Biochemist: A tyrosine on a loop of our target, a bacterial YdhG-like domain-containing protein, meets all three helices of a 68-residue minibinder.

The target reads: MTASRIQAFLDDLRDRHADHFAIVSRLREIVLQSGPEVSEEIKYGGILFSSRAAFCGVFSYAGHVTLELSGGASLPDRHGVLQGQGTLRRHIKLFAVTDIEDRHVAEYVGLARQSADA

The starting binder reads: DVSDRTPLEYDEEFYRALREGNAAGALQALRAFAEVQAVINSSGSRFSIDESFLEMLEAFIEFLRRRQ

Here is the predicted structure of the unmutated complex.
């Protein structure tokens, strides 16, 4: 089942990279709370989140966790934290759980969700 | 830097190259996808082989078969 794949992924991450597990778990909570009918799947080695369309993903790298925003280039970047140069995608790199609040992640997740549902 | 891009970007490049008939470009994107995937997997974030990579490989094989 999809829930068992997500749990297996999180269990493995907890065992191998506890700091990144904490960041990923908090990000997942924020994304799932961004509204009703958010689905999740393991894809590309991370967690990909969808509503009417895929709108963000969470990936654990060696030194940081990346929150990818699929329509990030079109979002207002009031806090100057969106990274990337492409025409569609932006990301936020997170090095500690405190970065999630400090970089206003919940705001950008909400904006990305709204953009995907439009 | 590989960590500044995601597998999604290379996935998109791969399928675009296939649509354009660009075998060399598709192969380059597939290699780049594998490289970024290896970085992500080395951090312990992956439990099993990624089905997206297998799908890309199957798509590339079919693309080549059609060019016979």
């Amino acid at each position: 089942m999809t829930a068992s794949r997500i749990q297996a992924f999180l269990d493995d991450l907890r065992d191998r990279h506890a700091d990144h597990f904490a960041i990923v778990s908090r990000l997942r909570e924020i994304v799932l709370q961004s509204g009703p009918e958010v689905s999740e799947e393991i894809k590309y080695g991370g967690i990909l989140f969808s509503s009417r369309a895929a709108f963000c993903g969470v990936f654990s790298y060696a030194g940081h966790v990346t929150l990818e925003l699929s329509g990030g280039a079109s979002l207002p970047d009031r806090h100057g934290v969106l990274q990337g140069q492409g025409t569609l995608r932006r990301h936020i790199k997170l090095f500690a759980v405190t970065d999630i609040e400090d970089r206003h992640v919940a705001e950008y997740v909400g904006l990305a969700r709204q953009s995907a549902d439009a | 830097d590989v960590s500044d891009r995601t597998p999604l970007e290379y996935d998109e490049e791969f399928y675009r190259a296939l649509r354009e008939g660009n075998a060399a470009g598709a192969l380059q994107a597939l290699r780049a996808f594998a490289e970024v995937q290896a970085v992500i997997n080395s951090s312990g974030s992956r439990f099993s082989i990624d089905e997206s990579f297998l799908e890309m490989l199957e798509a590339f094989i079919e693309f080549l078969r059609r060019r016979q």

Structural biologist: That is target Tyr44, and the binder also reaches target Phe59, Tyr61 and Arg89. All these structures are modeled, so every effect on binding is a prediction, not a measurement.

Biochemist: What happens with the binder swaps Asp4→Glu/Glu12→Gln?

Structural biologist: Loop residue Asp4 forms a salt bridge with target Lys93, and Glu12 in helix 1 forms one with target Arg89. The candidate ranks worse than the start. Its placement is uncertain; losing the charge at 12 may contribute.

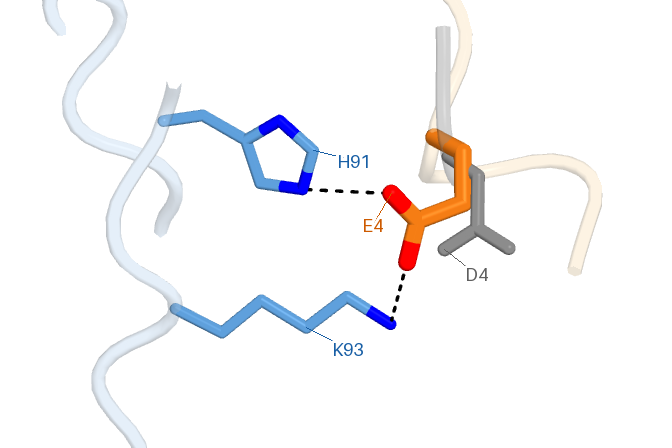
Asp4→Glu near target His91 and Lys93, with the old side chain gray, the new orange and target residues blue. Here and below, any dashes link polar atoms that lie close in one sampled model; the text counts only contacts that most of the models share.

Biochemist: And Ile40→Ala/Ser52→Arg?

Structural biologist: Ile40 in helix 2 rests against target Gly45, Phe59 and Tyr61; Ser52 in helix 3 touches target Tyr44. The pair is predicted to weaken binding greatly. No reliable pose emerges, but alanine could leave a hydrophobic gap, and arginine could crowd the tyrosine loop.

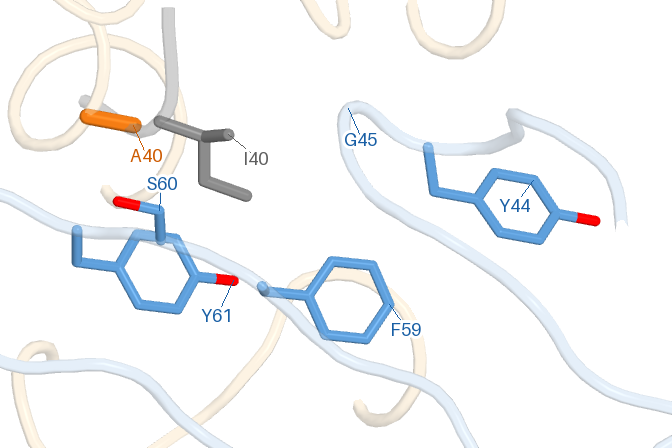
Ile40→Ala with target Tyr44, Gly45, Phe59 and Tyr61.

Biochemist: What about Asp11→Tyr/Ser52→Val?

Structural biologist: Both original residues touch target Tyr44, and Asp11 hydrogen-bonds to it from helix 1. The calculation disfavors this candidate. Its geometry is unresolved, though replacing two small polar groups may suit that loop poorly.

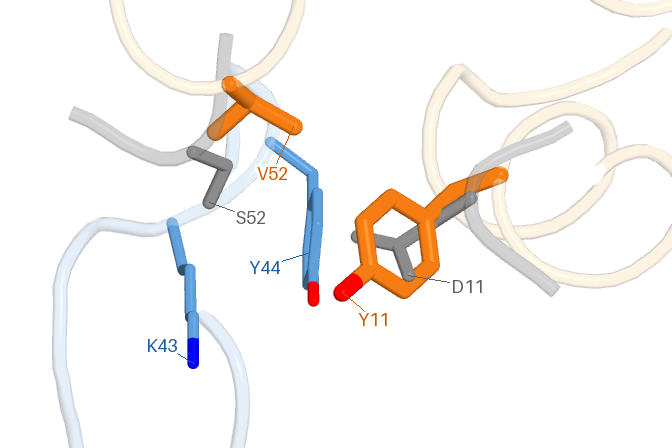
Asp11→Tyr/Ser52→Val beside target Lys43 and Tyr44.

Biochemist: How does Glu12→Asp fare?

Structural biologist: Glu12 pairs with target Arg89. The swap is predicted to boost binding, making this the current lead. Aspartate keeps the salt bridge, while binder Phe47 gains target Ile42 and binder Val39 leaves target Tyr61. Perhaps the shorter acid lets the binder settle more favorably.

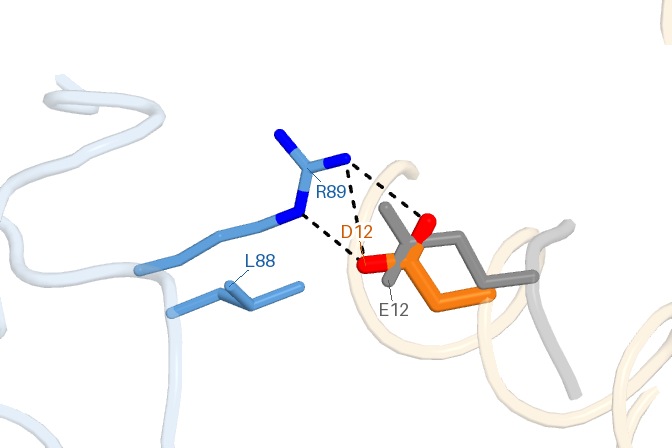
Glu12→Asp beside target Leu88 and Arg89.

Biochemist: With that carried forward, what does Arg5→Glu/Asn41→Leu do?

Structural biologist: The backbone of binder Arg5, in the opening loop, hydrogen-bonds to target Tyr61; Asn41 in helix 2 grazes target Gly45. This ranks worse. The backbone bond survives and Leu41 remains marginal, but binder Phe47 loses target Ile42. Since binder Gly44 gains a bond to target Arg16, the contacts give no clear explanation.

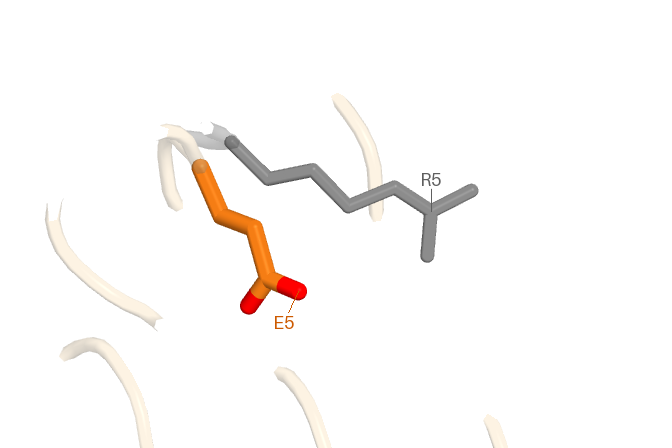
Arg5→Glu, with no target residue close enough to draw.

Biochemist: And Ile40→Ala/Phe47→Ile?

Structural biologist: Ile40 covers target Gly45, Phe59 and Tyr61, while loop residue Phe47 meets target Arg5, Phe9 and Ile42. The candidate is predicted to bind far worse. It cannot be placed reliably, possibly because two hydrophobic contacts shrink at once.

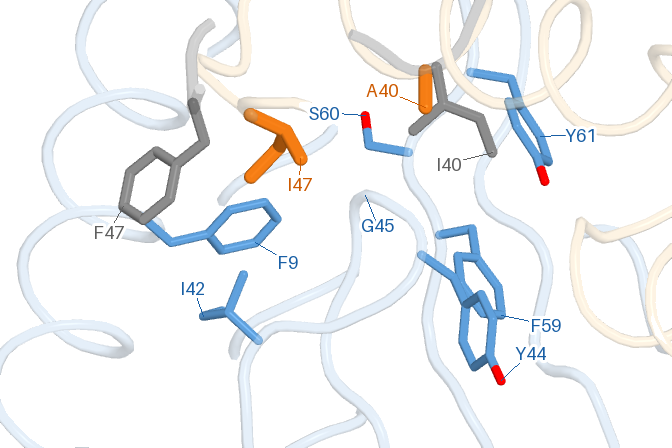
Ile40→Ala/Phe47→Ile with target Phe9, Ile42, Phe59 and Tyr61.

Biochemist: What of Val2→Ala/Phe33→Asp?

Structural biologist: Val2, near the chain's start, only brushes target Tyr61; Phe33 in helix 2 lies against target Tyr44. The calculation strongly disfavors the pair. Without a dependable pose, I can only suspect the cost of burying a charge where an aromatic ring sat.

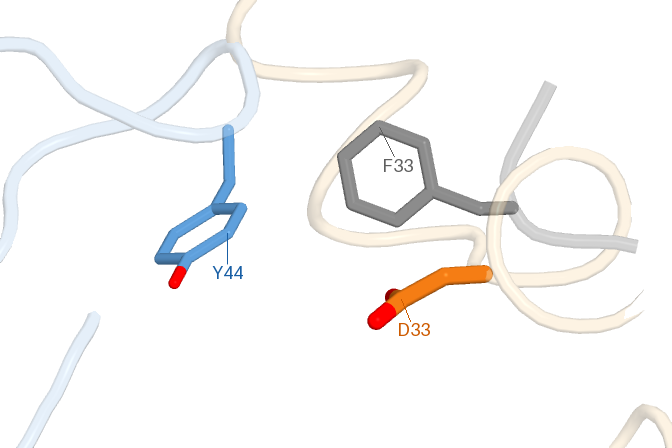
Phe33→Asp near target Tyr44, laid onto the earlier design's pose.

Biochemist: How about Asp11→Tyr/Gln37→Lys?

Structural biologist: Asp11 hydrogen-bonds to target Tyr44, and Gln37 in helix 2 bonds to that residue's backbone. These swaps are predicted to diminish binding. Tyr11 offers only packing, Lys37 makes no lasting contact, and binder Asp50 also loses its bond to that backbone. Added packing apparently cannot repay the lost hydrogen bonds.

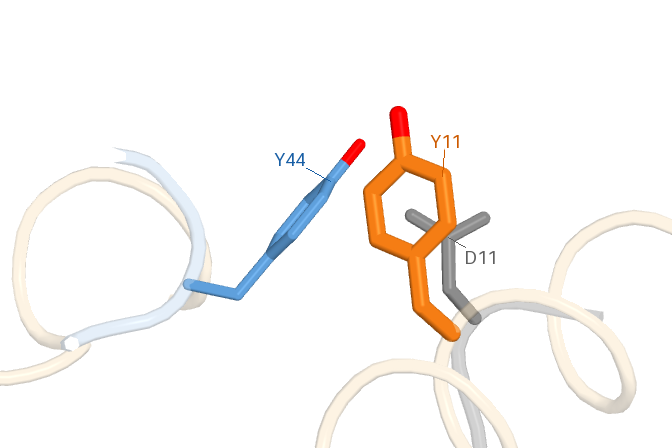
Asp11→Tyr beside target Tyr44.

Biochemist: And Leu8→Ala/Ile40→Val?

Structural biologist: Leu8 in helix 1 nestles among target Tyr44, Phe59, Glu68 and Arg89; Ile40 meets target Gly45, Phe59 and Tyr61. The candidate ranks worse. Its pose is uncertain, but trimming both side chains probably loosens the fit.

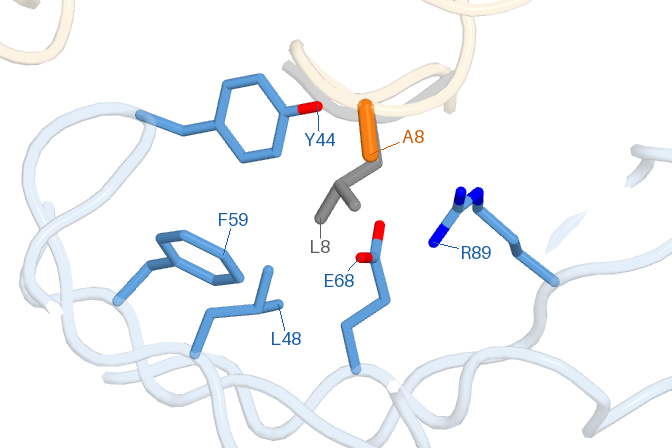
Leu8→Ala among target Tyr44, Leu48, Phe59, Glu68 and Arg89.

Biochemist: What follows from Pro7→Phe/Ile40→Asn?

Structural biologist: Pro7 in helix 1 touches target Tyr44, and Ile40 lies by target Phe59 and Tyr61. Predicted binding weakens. The binder shifts: Phe7 spans both target tyrosines, and Asn40 bonds backbone to backbone with target Ala62. Binder Arg5 and Gln37 lose their hydrogen bonds, so the new arrangement may simply fit less well.

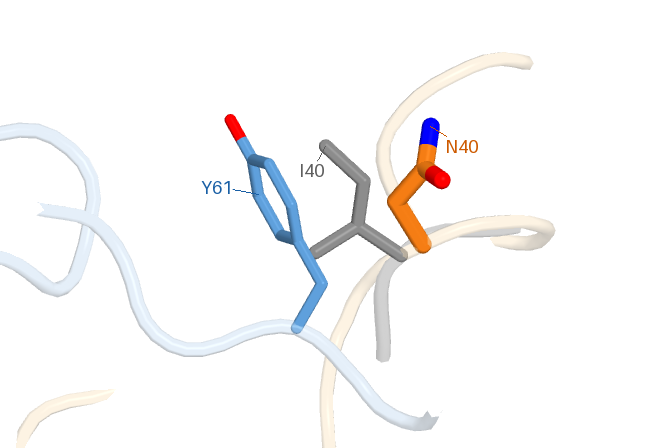
Ile40→Asn near target Tyr61, with the old binder laid onto the new pose.

Biochemist: And Phe47→Leu/Ser52→Trp?

Structural biologist: Phe47 contacts target Arg5, Phe9 and Ile42; Ser52 contacts target Tyr44. Predicted binding is essentially unchanged, so the current lead stays. Leu47 meets target Ala8 and Phe9, and Trp52 covers target Lys43 and Tyr44. New polar contacts to target Arg5 and Arg16 may offset a hydrogen bond lost by binder Asp50.

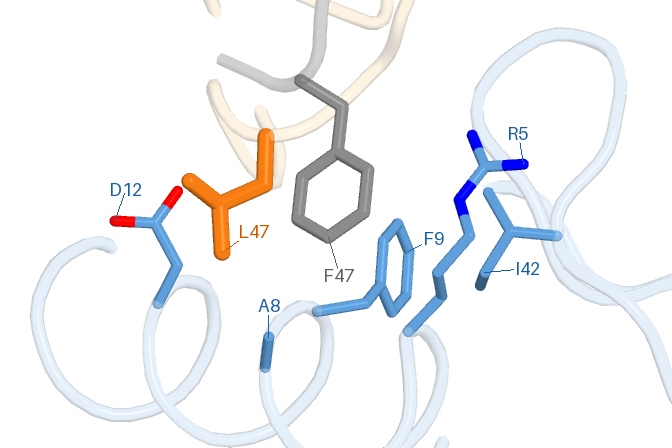
Phe47→Leu among target Arg5, Ala8, Phe9, Asp12 and Ile42.

Biochemist: What about Pro7→Leu/Leu8→Ala?

Structural biologist: Both original residues touch target Tyr44, with Leu8 also reaching target Phe59, Glu68 and Arg89. This ranks far worse. No trustworthy pose results; extra bulk at 7 seemingly cannot replace leucine at 8.

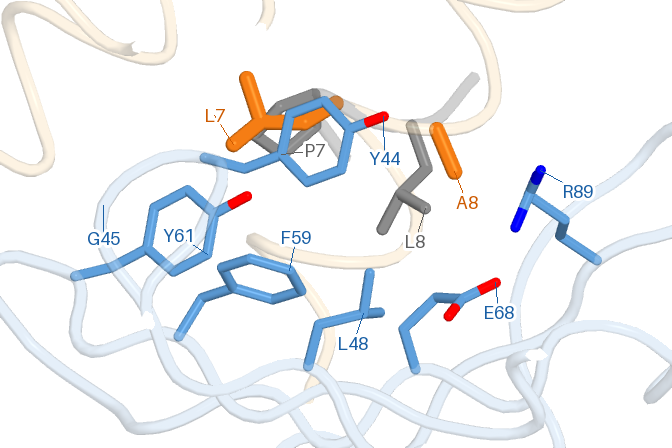
Pro7→Leu/Leu8→Ala near target Tyr44, Phe59 and Arg89, laid onto the earlier design's pose.

Biochemist: And Glu9→Ser?

Structural biologist: Glu9 in helix 1 lies against target Arg89. The swap is predicted to diminish binding. Serine scarcely reaches the arginine, suggesting that glutamate's length, charge or both help.

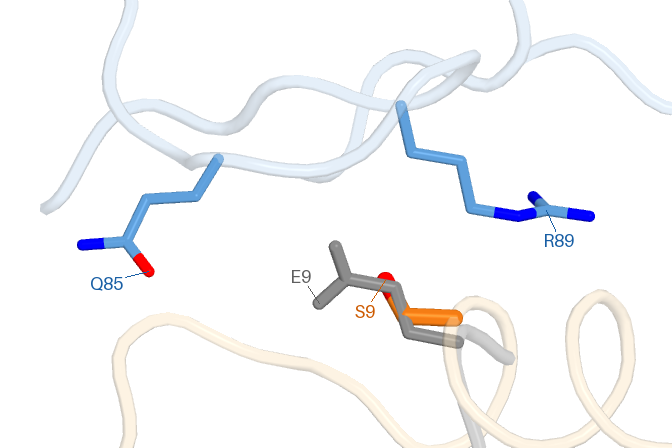
Glu9→Ser near target Gln85 and Arg89.

Biochemist: How does Leu8→Ile/Asn41→Phe compare?

Structural biologist: Leu8 sits among target Tyr44, Phe59, Glu68 and Arg89, while Asn41 skims target Gly45. The calculation disfavors the pair. Ile8 loses target Glu68, Phe41 hardly reaches target Arg16, and binder Ile40 and Phe47 shed some packing. Branching nearer the backbone at 8 may disturb the fit.

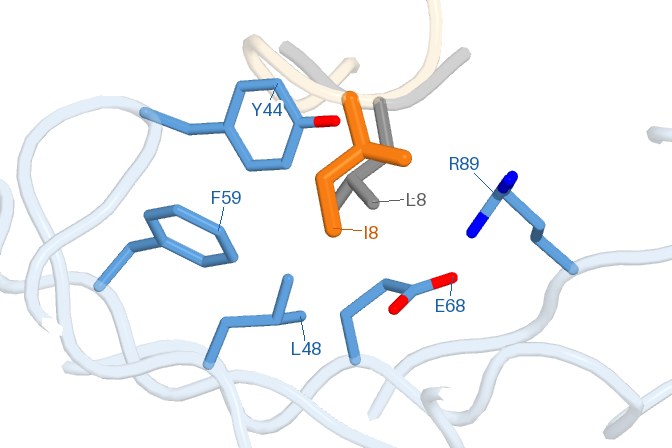
Leu8→Ile among target Tyr44, Leu48, Phe59, Glu68 and Arg89.

Biochemist: And Pro7→Val/Ser52→Glu?

Structural biologist: Pro7 and Ser52 both touch target Tyr44. Together the swaps are predicted to strengthen binding, and both join the current lead. Val7 keeps that contact, while Glu52 bonds to the tyrosine's backbone and lies against target Lys43, whose charge may suit it. Binder Ile49 also meets the tyrosine, although binder Arg5 and Gln37 lose their hydrogen bonds. Neither swap can take sole credit.

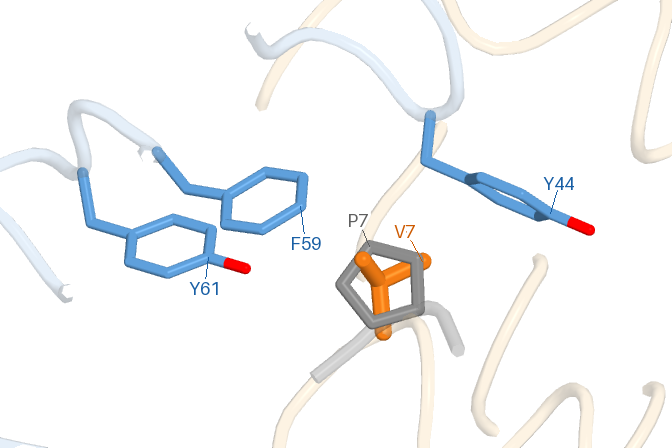
Pro7→Val with target Tyr44, Phe59 and Tyr61.

Biochemist: What does Ile40→Ala do on that background?

Structural biologist: Here Ile40 has no persistent target contact. The candidate is predicted to bind worse. Alanine has none either, and binder Thr6 loses a hydrogen bond to target Glu68. Direct contacts don't explain this; isoleucine may support the interface indirectly.

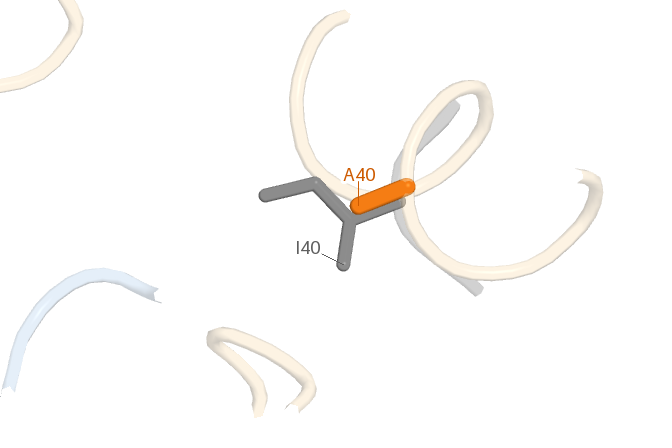
Ile40→Ala, with no target residue close enough to draw.

Biochemist: What about Val36→Ile/Ser42→Gly?

Structural biologist: Neither helix 2 residue consistently touches the target in the current lead. The pair ranks worse. Ile36 reaches target Tyr61 and the Gly42 backbone bonds to target Arg16, but binder Arg46, Phe47 and Ile49 lose packing. Glycine may loosen the helix and the following loop.

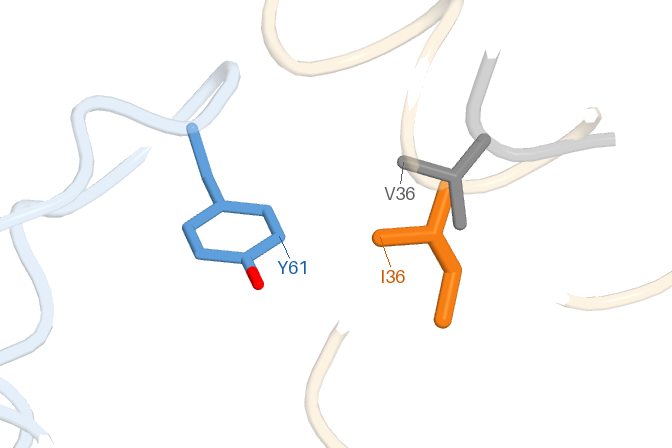
Val36→Ile beside target Tyr61.

Biochemist: And Ser3→Phe/Val36→Ile?

Structural biologist: Loop residue Ser3 bonds through its backbone to target Lys93; Val36 lacks a regular partner. The calculation favors this candidate, which becomes the current lead. Phe3 keeps the bond and adds packing against target Tyr61 and His64, while binder Ile36 and Ile40 also meet that tyrosine. Enclosing the ring plausibly outweighs losing binder Asp4's salt bridge and Thr6's hydrogen bond.

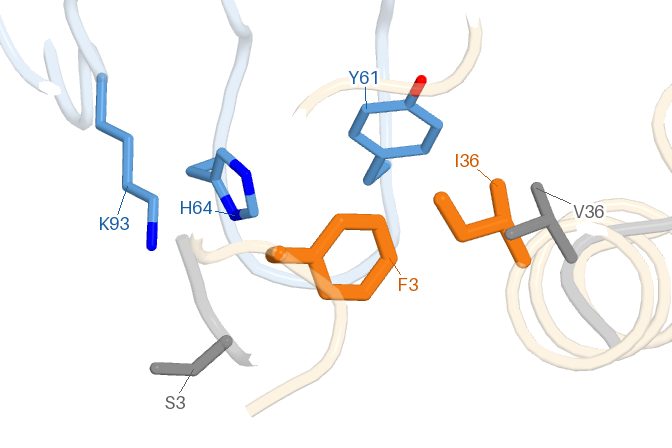
Ser3→Phe/Val36→Ile with target Tyr61, His64 and Lys93.

Biochemist: Which design is best overall?

Structural biologist: That one, carrying Ser3→Phe/Pro7→Val/Glu12→Asp/Val36→Ile/Ser52→Glu. It ranks far better than the start, with a confidently modeled interface.

Its sequence is: DVFDRTVLEYDDEFYRALREGNAAGALQALRAFAEIQAVINSSGSRFSIDEEFLEMLEAFIEFLRRRQ

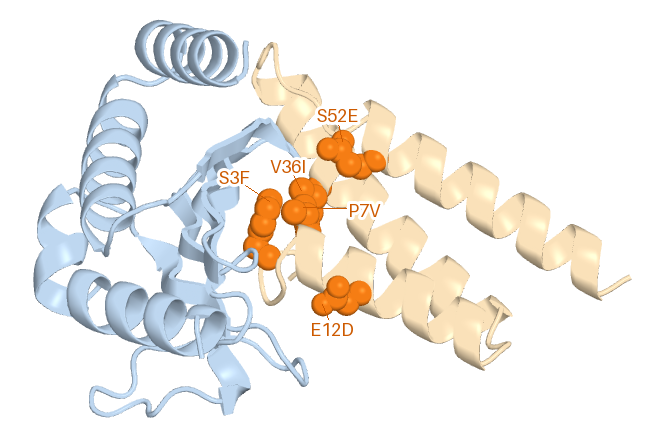
The final complex, with the target pale blue, the binder pale orange and side chains differing from the start as orange spheres.

Biochemist: So what does this target want from a binder?

Structural biologist: The predictions favor hydrophobic cover for two target tyrosines: binder Val7, Leu8, Phe33 and Ile49 around Tyr44, and binder Phe3, Ile36 and Ile40 around Tyr61. Binder Phe47 fills a further patch at target Phe9 and Ile42. Acids complete the fit, with binder Asp11 and Glu52 hydrogen-bonding to target Tyr44, binder Asp12 pairing with target Arg89, and binder Glu9 reaching the backbone of target Gly86.

Single swaps argue against alanine at binder position 40 and serine at 9. Paired swaps warn, less specifically, against shrinking 8, charging 33 or removing the acids at 11 and 12. New contacts alone are no guarantee: the calculation favors adding them while this hydrophobic core and its acidic rim stay in place.